The target is a response regulatory domain-containing protein.

Target sequence: MIACVHRFLLKLWLGGNVPKKILIVEDDVLVAELLVDNISSMGYKTLVAYDGETGWKLTQKEKPDLVIQDIGLPEMDGITLCGLIKKTDATKQARIIMLTGKKKVADMEDAFKAGADAYVNKPFDWDRMLAHIRKLLGPEV

Starting nanobody, numbered sequentially rather than by an antibody scheme: QVQLQESGGGLVQAGGSLRLSCAVSGITASGYHNYWYRQAPGKQRELVAIIFKSGGTWYADSAKGRFTISRDNTKNTVYLQMDNLKPEDTAVYYCNALRRIDDYWGQGTQVTVSS

Predicted starting complex, target first:
């Protein structure tokens, strides 16, 4: 019987699934650090980008299972990034959660038209964020 | 009306070069991210190159070192310079402009590379 260890270590010991990979695309460093800290503590592998162009390059290179991205990204906005990811065959399997600091109905509609899988307002309700992550990726082991 | 019109395709021998043009009307090309896609018969459409609004670029591995995307803002035109062409580059090439949900496509231009 495996001793009481962190769920991540149990996965490694049993030869089970590698952790799901989550890319965070957020230009606010404090928000990005909060997301990384909370999500990595749940056993996910995390990557971070601070703009949409870097977000695209990392999505292409690393093939994350989930992208959590702000709408208001510099250079390439989050709705445009979502559309690019979802229409590109090599990346379209990535699930996408859109973040917003502004409660605009048009932005929510545009995010879903671009292919977003979920939409979350800032500041975060972590129970809601975790529910979206689990729904899109399945439960942690 | 927004129109993207590709030109410059054709038949070329392996090792040759072509320059594709995408003439853009109804929008300002530099206000969008601009893309070249290609689709060979029986294959999925693949992204070949991006020129971002910023002027930064990205290339698929199949295109790196051989293809160059550029934009001429005075002509409102996006280019794809294709050098050292190979038979596997044979495809219909499409230009695309994307901003938010505004997703505009050209009708495509055929590139055929003979061995």
């Amino acid at each position: 019987m495996i001793a009481c260890v962190h769920r991540f270590l149990l996965k490694l010991w049993l030869g089970g699934n590698v952790p799901k990979k989550i890319l965070i695309v957020e230009d606010d460093v404090l928000v990005a650090e909060l997301l990384v800290d909370n999500i990595s503590s749940m056993g996910y592998k995390t990557l971070v980008a601070y703009d949409g162009e870097t977000g695209w390059k990392l999505t292409q290179k690393e093939k994350p299972d989930l992208v959590i991205q702000d709408i208001g990204l510099p250079e390439m906005d989050g709705i445009t990034l979502c559309g690019l990811i979802k229409k590109t065959d090599a990346t379209k399997q990535a699930r996408i959660i859109m973040l917003t600091g502004k409660k605009k109905v048009a932005d929510m509609e545009d995010a879903f038209k671009a292919g977003a899988d979920a939409y979350v307002n800032k500041p975060f309700d972590w129970d809601r964020m975790l529910a979206h992550i689990r729904k899109l990726l399945g439960p942690e082991v | 009306q927004v129109q993207l019109q590709e030109s410059g395709g054709g038949l070329v021998q392996a090792g040759g070069s072509l320059r594709l043009s995408c003439a853009v009307s109804g929008i300002t090309a530099s206000g969008y991210h601009n893309y070249w896609y290609r689709q060979a018969p029986g294959k999925q459409r693949e992204l070949v190159a991006i020129i971002f609004k910023s002027g930064g670029t990205w290339y698929a591995d199949s295109a790196k070192g051989r293809f160059t995307i550029s934009r001429d803002n005075t002509k409102n035109t996006v280019y794809l310079q294709m050098d050292n062409l190979k038979p596997e580059d044979t495809a219909v090439y499409y230009c695309n402009a994307l901003r938010r949900i505004d997703d505009y496509w050209g009708q495509g231009t055929q590139v055929t590379v003979s061995s």

All structures and binding outcomes here are computed predictions, not assay results.

## Mutant 1: p.Ser54Arg

In the starting design, the first baseline, Ser54 in CDR2 hydrogen-bonds to target Glu53. Is there any binding benefit from p.Ser54Arg?

Prediction: None, it is a liability. Arg54 leaves Glu53 for a salt bridge with target Glu75, which apparently cannot make up for the short serine's hydrogen bond.

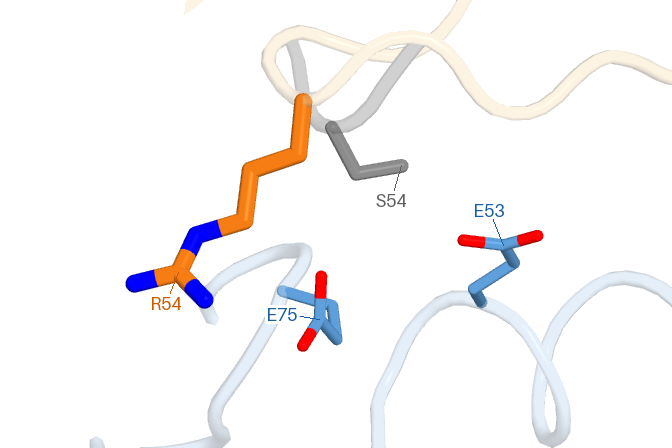
p.Ser54Arg near target Glu53 and Glu75, with the old side chain gray, the new one orange and target residues blue. Here and below, any dashes link polar atoms that lie close in one sampled model; the discussion ignores those that don't recur across predictions.

## Mutant 2: p.Asn96Leu

Asn96 in CDR3 hydrogen-bonds to target Lys87. Can p.Asn96Leu be made without losing binding?

Prediction: No, binding likely drops sharply. Leu96 keeps no stable contact with the target, although binder Leu98 and Asp103 now lie against Lys87. That packing probably cannot replace a polar partner for the lysine's charged tip.

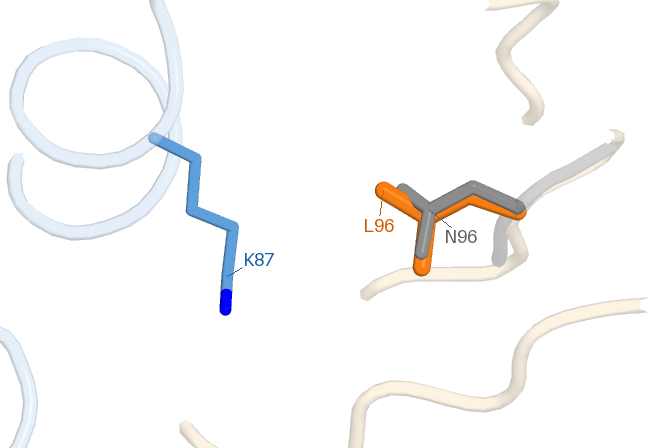
p.Asn96Leu beside target Lys87.

## Mutant 3: p.Ile101Glu

Ile101 in CDR3 rests against target Asp110 and Lys113. Would p.Ile101Glu bind better or worse than the baseline?

Prediction: Far worse, and the complex cannot be modelled reliably. Glutamate could in principle pair with Lys113, but repulsion from Asp110 and lost nonpolar packing may dominate.

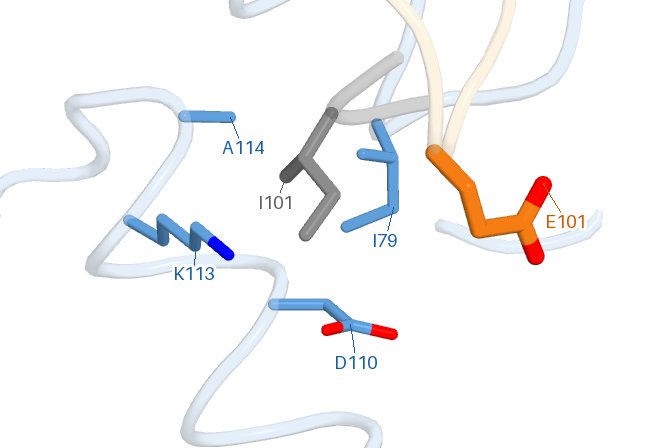
p.Ile101Glu among target Ile79, Asp110, Lys113 and Ala114.

## Mutant 4: p.Ile50Leu

Ile50 in CDR2 sits against target Trp56. Is p.Ile50Leu bad news for binding?

Prediction: Yes, modelled binding weakens. Leu50 still meets Trp56, so the contacts do not explain the loss. Isoleucine's branching may simply fit the ring better.

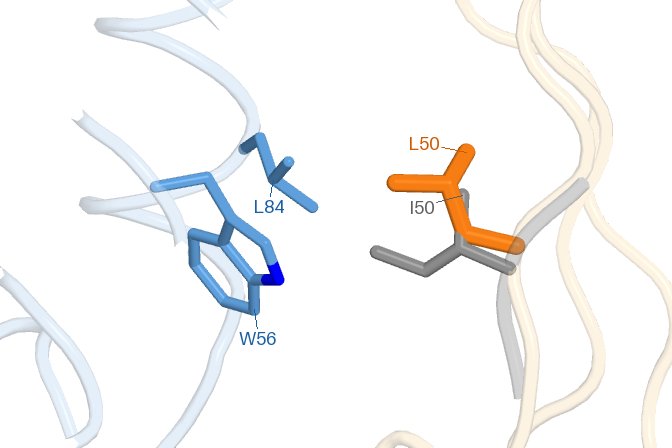
p.Ile50Leu with target Trp56 and Leu84.

## Mutant 5: p.His33Tyr

His33 in CDR1 leans on target Met76. Does binding gain anything from p.His33Tyr?

Prediction: No, a large loss is expected. No trustworthy binding arrangement emerges, perhaps because the larger ring is hard to accommodate here.

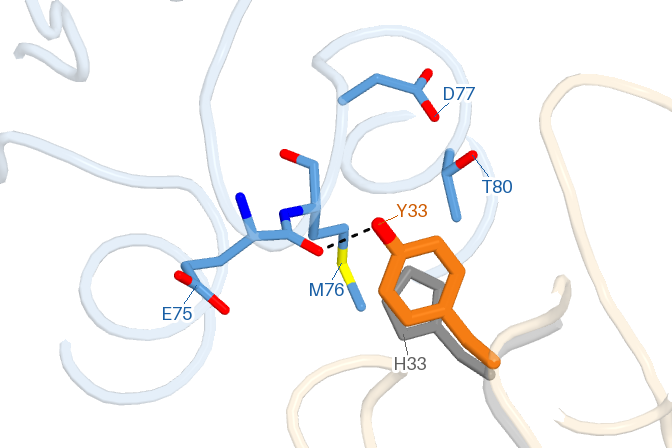
p.His33Tyr near target Glu75, Met76, Asp77 and Thr80.

## Mutant 6: p.Phe52Leu

Phe52 in CDR2 lies against target Glu53 and Met76. Is p.Phe52Leu safe for binding?

Prediction: No, binding should fall steeply, and the binder's placement becomes uncertain. Leucine is still hydrophobic, which suggests that the broad, flat ring itself matters.

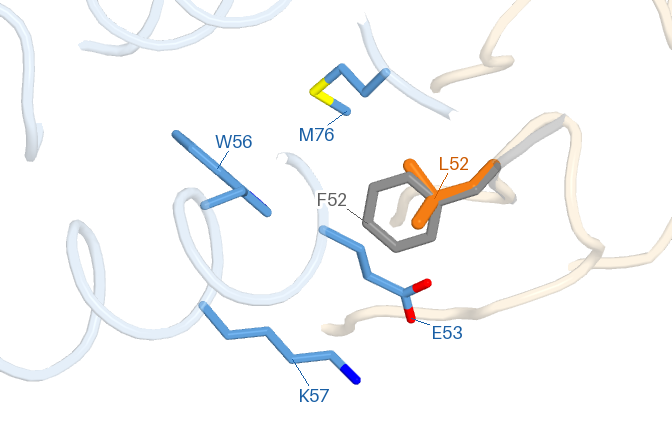
p.Phe52Leu among target Glu53, Trp56, Lys57 and Met76.

## Mutant 7: p.Asp103Val

Asp103 in CDR3 forms a salt bridge with target Lys87. Does p.Asp103Val bind better or worse than the baseline?

Prediction: Much worse, with no dependable model of the complex. Valine cannot balance the lysine's charge, a likely source of the loss.

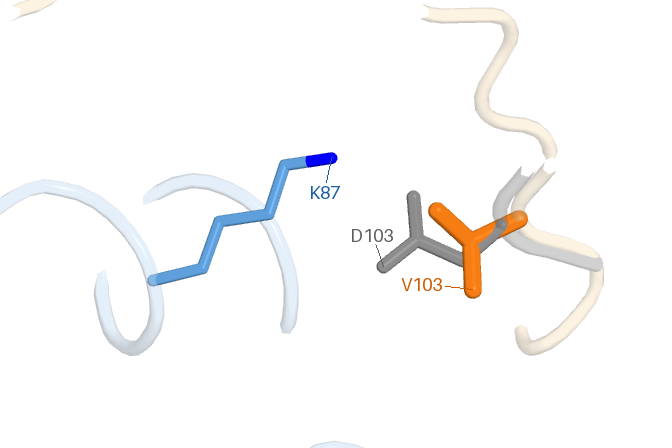
p.Asp103Val laid onto the baseline pose, with target Lys87.

## Mutant 8: p.Ser54Tyr

Binder Ser54 hydrogen-bonds through its hydroxyl to target Glu53. Does p.Ser54Tyr hurt binding?

Prediction: Yes, computed binding declines. Tyr54 settles against target Glu75, while binder Tyr37 gains a hydrogen bond to target Thr88 and binder Arg45 a backbone hydrogen bond to target Asp89. As with arginine, losing the Glu53 bond seems to outweigh the new contacts.

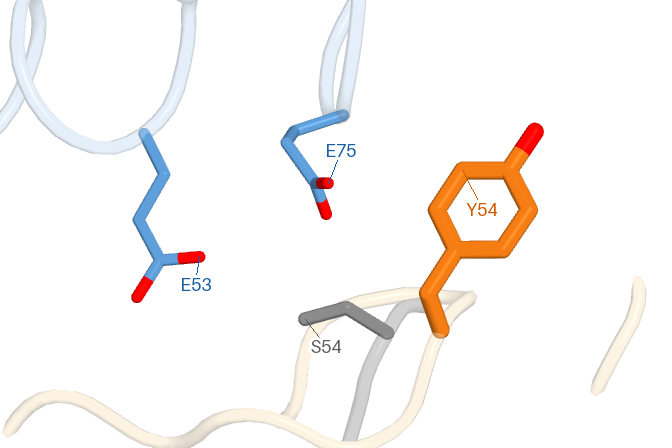
p.Ser54Tyr near target Glu53 and Glu75.

## Mutant 9: p.Gly56Ser

Gly56 in CDR2 has no consistent contact with the target. Is there any benefit from p.Gly56Ser?

Prediction: Yes, a computed benefit, and this mutant becomes the baseline. Ser56 hydrogen-bonds to target Glu53, probably helping because a carboxylate can accept it alongside binder Ser54.

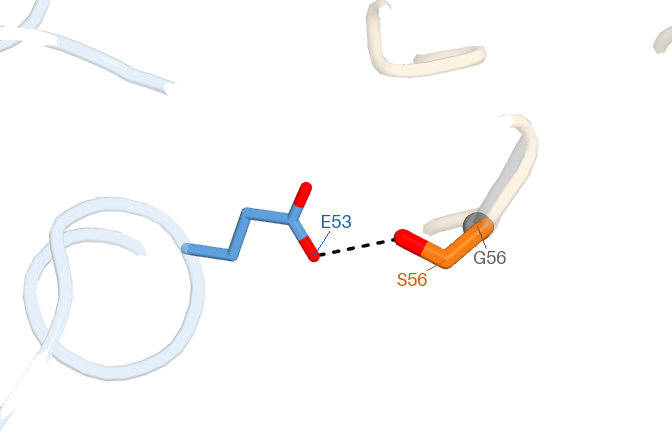
p.Gly56Ser beside target Glu53.

## Mutant 10: p.His33Tyr with Ser56

Binder His33 still touches target Met76. Can this baseline take p.His33Tyr without losing binding?

Prediction: No, a steep drop is likely. Tyr33 hydrogen-bonds to the backbone of target Glu75 and Met76 and presses against both residues and Thr80. These added contacts leave the loss unexplained, though crowding is possible.

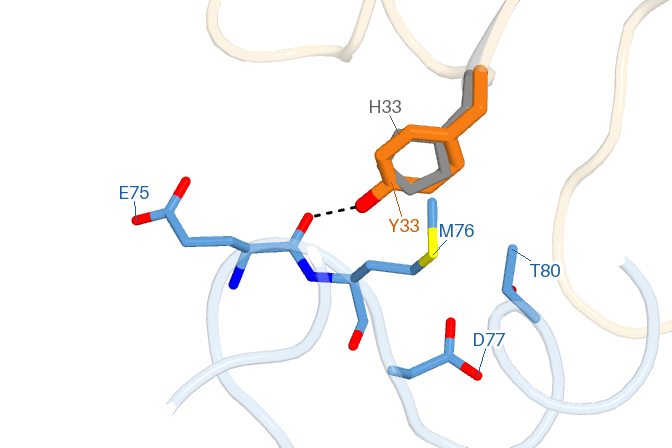
p.His33Tyr with target Glu75, Met76, Asp77 and Thr80.

## Mutant 11: p.Arg99Leu

Arg99 in CDR3 only grazes target Thr80. Would p.Arg99Leu bind better or worse than the baseline?

Prediction: Better, so Leu99 joins Ser56 in the baseline. Leu99 merely brushes target Asp77 and Thr80, so contacts do not account for the gain. Shedding a flexible, charged side chain with no salt bridge to the target may help.

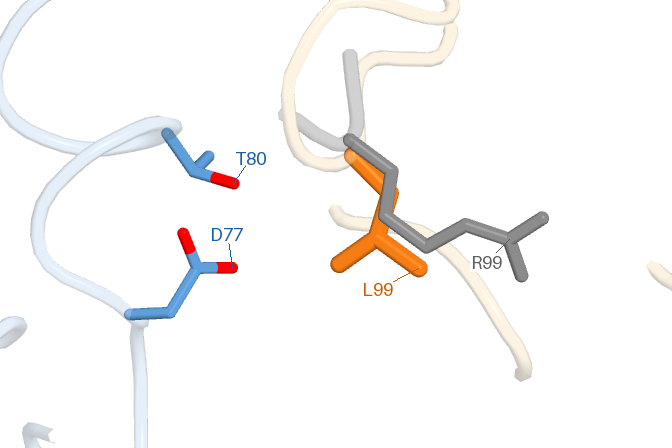
p.Arg99Leu near target Asp77 and Thr80.

## Mutant 12: p.Phe52Tyr

The ring of binder Phe52 contacts target Glu53 and Met76. Is p.Phe52Tyr bad news?

Prediction: Yes, expected binding is far weaker, and the binder cannot be placed with confidence. Aromaticity alone seems insufficient, and there may be no room for the added hydroxyl.

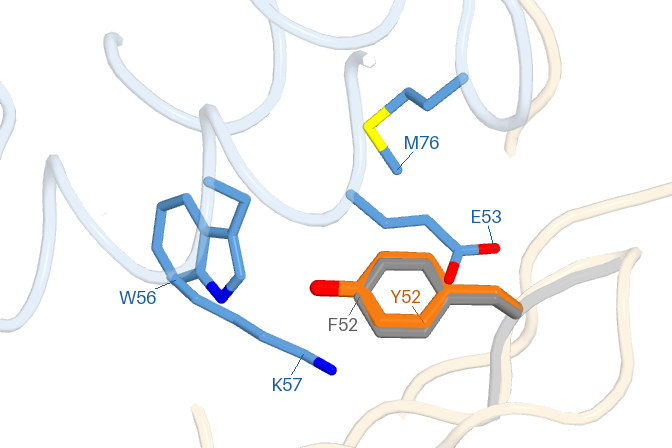
p.Phe52Tyr laid onto the baseline pose, with target Glu53, Trp56, Lys57 and Met76.

## Mutant 13: p.Asp103Leu

Binder Asp103 pairs its charge with target Lys87. Does p.Asp103Leu offer any advantage?

Prediction: None, it is a severe liability and gives no reliable complex. Like valine, leucine removes the salt bridge, and extra nonpolar bulk appears to be no substitute.

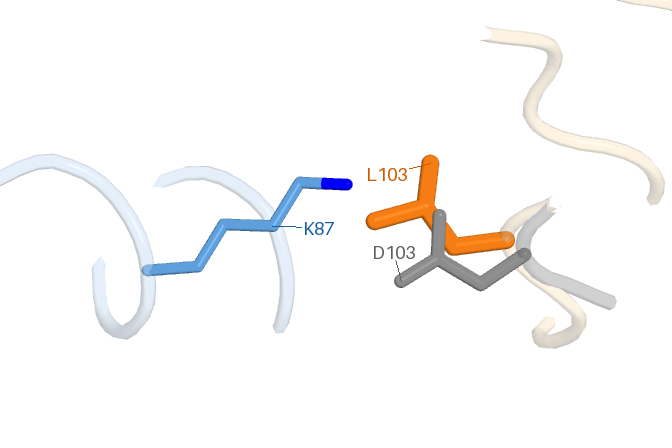
p.Asp103Leu laid onto the baseline pose, with target Lys87.

## Mutant 14: p.Asp103Glu

Can binder Asp103, salt-bridged to target Lys87, be lengthened through p.Asp103Glu without losing binding?

Prediction: No, binding likely falls greatly. Glu103 keeps the salt bridge, but binder Tyr37 loses its contact with Lys87. The longer side chain may disturb the lysine's surroundings, implying that this position needs both charge and short reach.

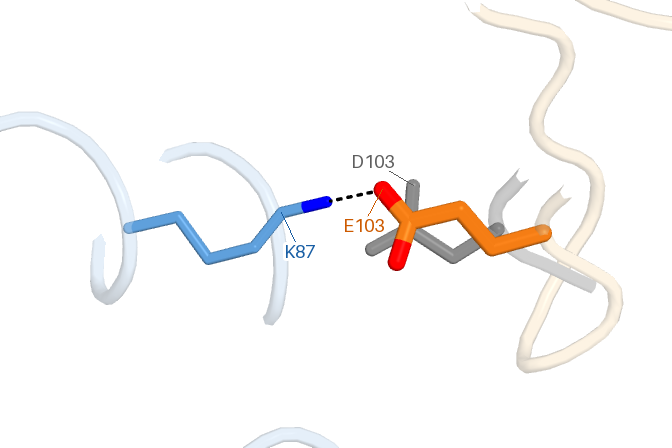
p.Asp103Glu beside target Lys87.

## Mutant 15: p.Phe52Ala

Binder Phe52 spans target Glu53 and Met76. How does p.Phe52Ala compare with the baseline?

Prediction: It is far worse, with no clear binding arrangement. Removing the ring probably leaves a gap. Together with leucine and tyrosine, this points to a site closely matched to phenylalanine.

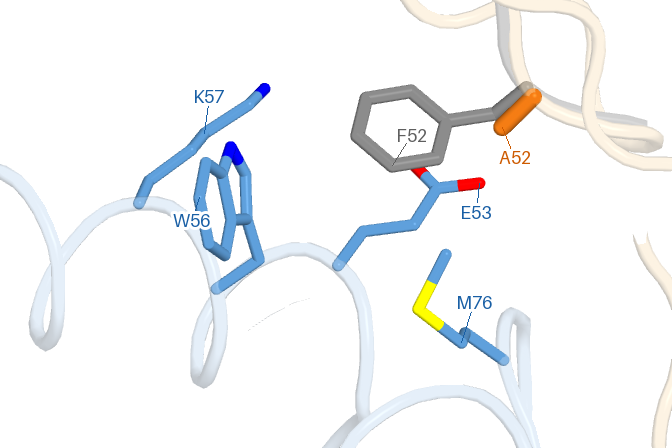
p.Phe52Ala laid onto the baseline pose, with target Glu53, Trp56, Lys57 and Met76.

## Mutant 16: p.His33Tyr with Ser56 and Leu99

Binder His33 remains against target Met76. Is p.His33Tyr harmful on this baseline?

Prediction: Yes, modelled binding is much poorer. Tyr33 contacts target Glu75, Met76 and Thr80 and hydrogen-bonds to the Glu75 backbone. Contacts again fail to explain the loss, but its recurrence across baselines suggests a local misfit.

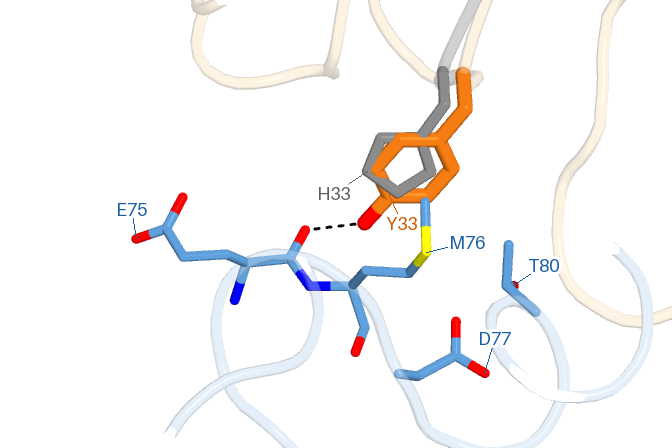
p.His33Tyr among target Glu75, Met76, Asp77 and Thr80.

## Mutant 17: p.Leu99Phe

Binder Leu99 lightly touches target Asp77 and Thr80. Is anything gained by p.Leu99Phe?

Prediction: No, a large loss is expected, and the modelled complex is uncertain. The light contacts offer little explanation, but a rigid ring may clash where arginine and leucine can bend away.

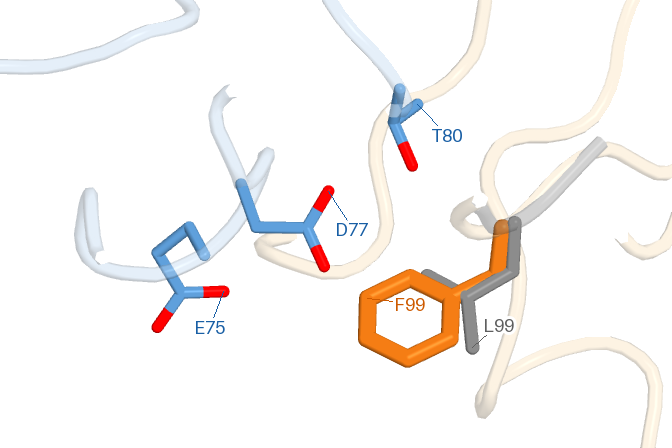
p.Leu99Phe near target Glu75, Asp77 and Thr80.

## Mutant 18: p.Leu98His

In the baseline, Leu98 in CDR3 rests on target Thr80. Can p.Leu98His be made without sacrificing binding?

Prediction: Yes, binding should improve, and the mutation is kept. His98 lies against target Thr80, Gly83, Leu84 and Lys87 and hydrogen-bonds to that lysine. Binder Tyr35 now touches Lys87 too, while binder Tyr37 gains a hydrogen bond to target Thr88 and binder Arg45 a backbone hydrogen bond to target Asp89. Histidine probably suits this site because its ring can cover the helix while accepting a bond from the lysine.

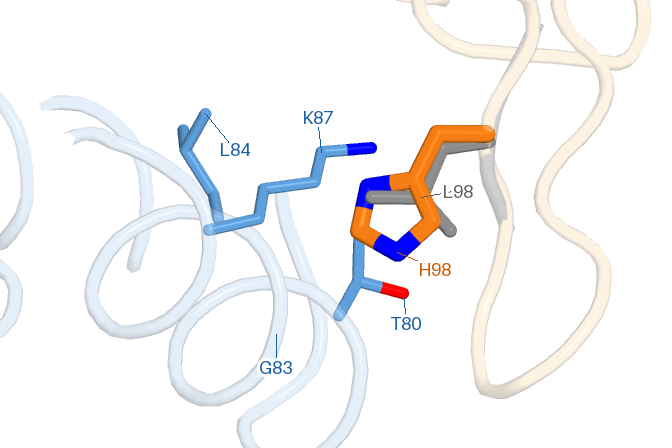
p.Leu98His with target Thr80, Gly83, Leu84 and Lys87.

## The final design

The best design combines p.Gly56Ser, p.Arg99Leu and p.Leu98His. It is predicted to bind far better than the starting nanobody, through a confidently modelled interface.

Final sequence: QVQLQESGGGLVQAGGSLRLSCAVSGITASGYHNYWYRQAPGKQRELVAIIFKSGSTWYADSAKGRFTISRDNTKNTVYLQMDNLKPEDTAVYYCNAHLRIDDYWGQGTQVTVSS

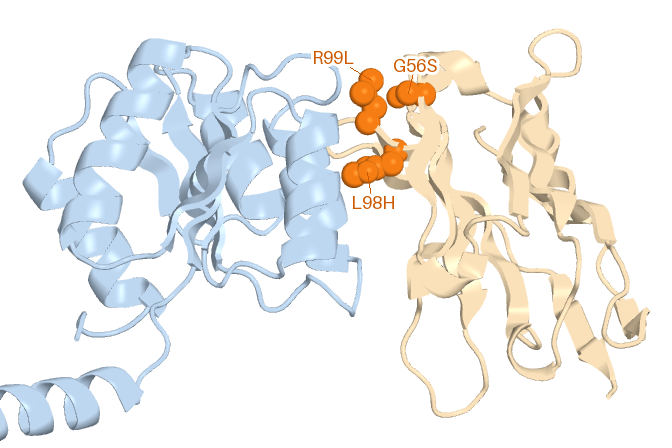
The final complex, with the target pale blue, the binder pale orange and side chains that differ from the start as orange spheres.

## What the predictions favor

Around target Lys87, the predictions favor precisely placed polar groups on the binder: Asn96 and His98 for hydrogen bonds, and the short Asp103 for a salt bridge. Binder Tyr35, Tyr37 and Trp105 add aromatic packing against the lysine.

Target Glu53 is best served by small hydroxyls at binder positions 54 and 56, and target Met76 by binder His33 and Phe52. Against target Trp56, binder Ile50 is preferred to leucine, with binder Leu47 and Trp58 alongside, both untested.

In CDR3, leucine is the best residue tried at position 99, and nonpolar Ile101 is preferred to an acid beside target Asp110. Binder Arg100, also untested, forms salt bridges with target Asp107 and Asp110.

The predictions disfavor large residues at binder position 54, tyrosine at 33, leucine at 96, phenylalanine at 99 and every replacement tried at 52 and 103, even chemically similar ones. Fit appears to matter more than simply adding contacts.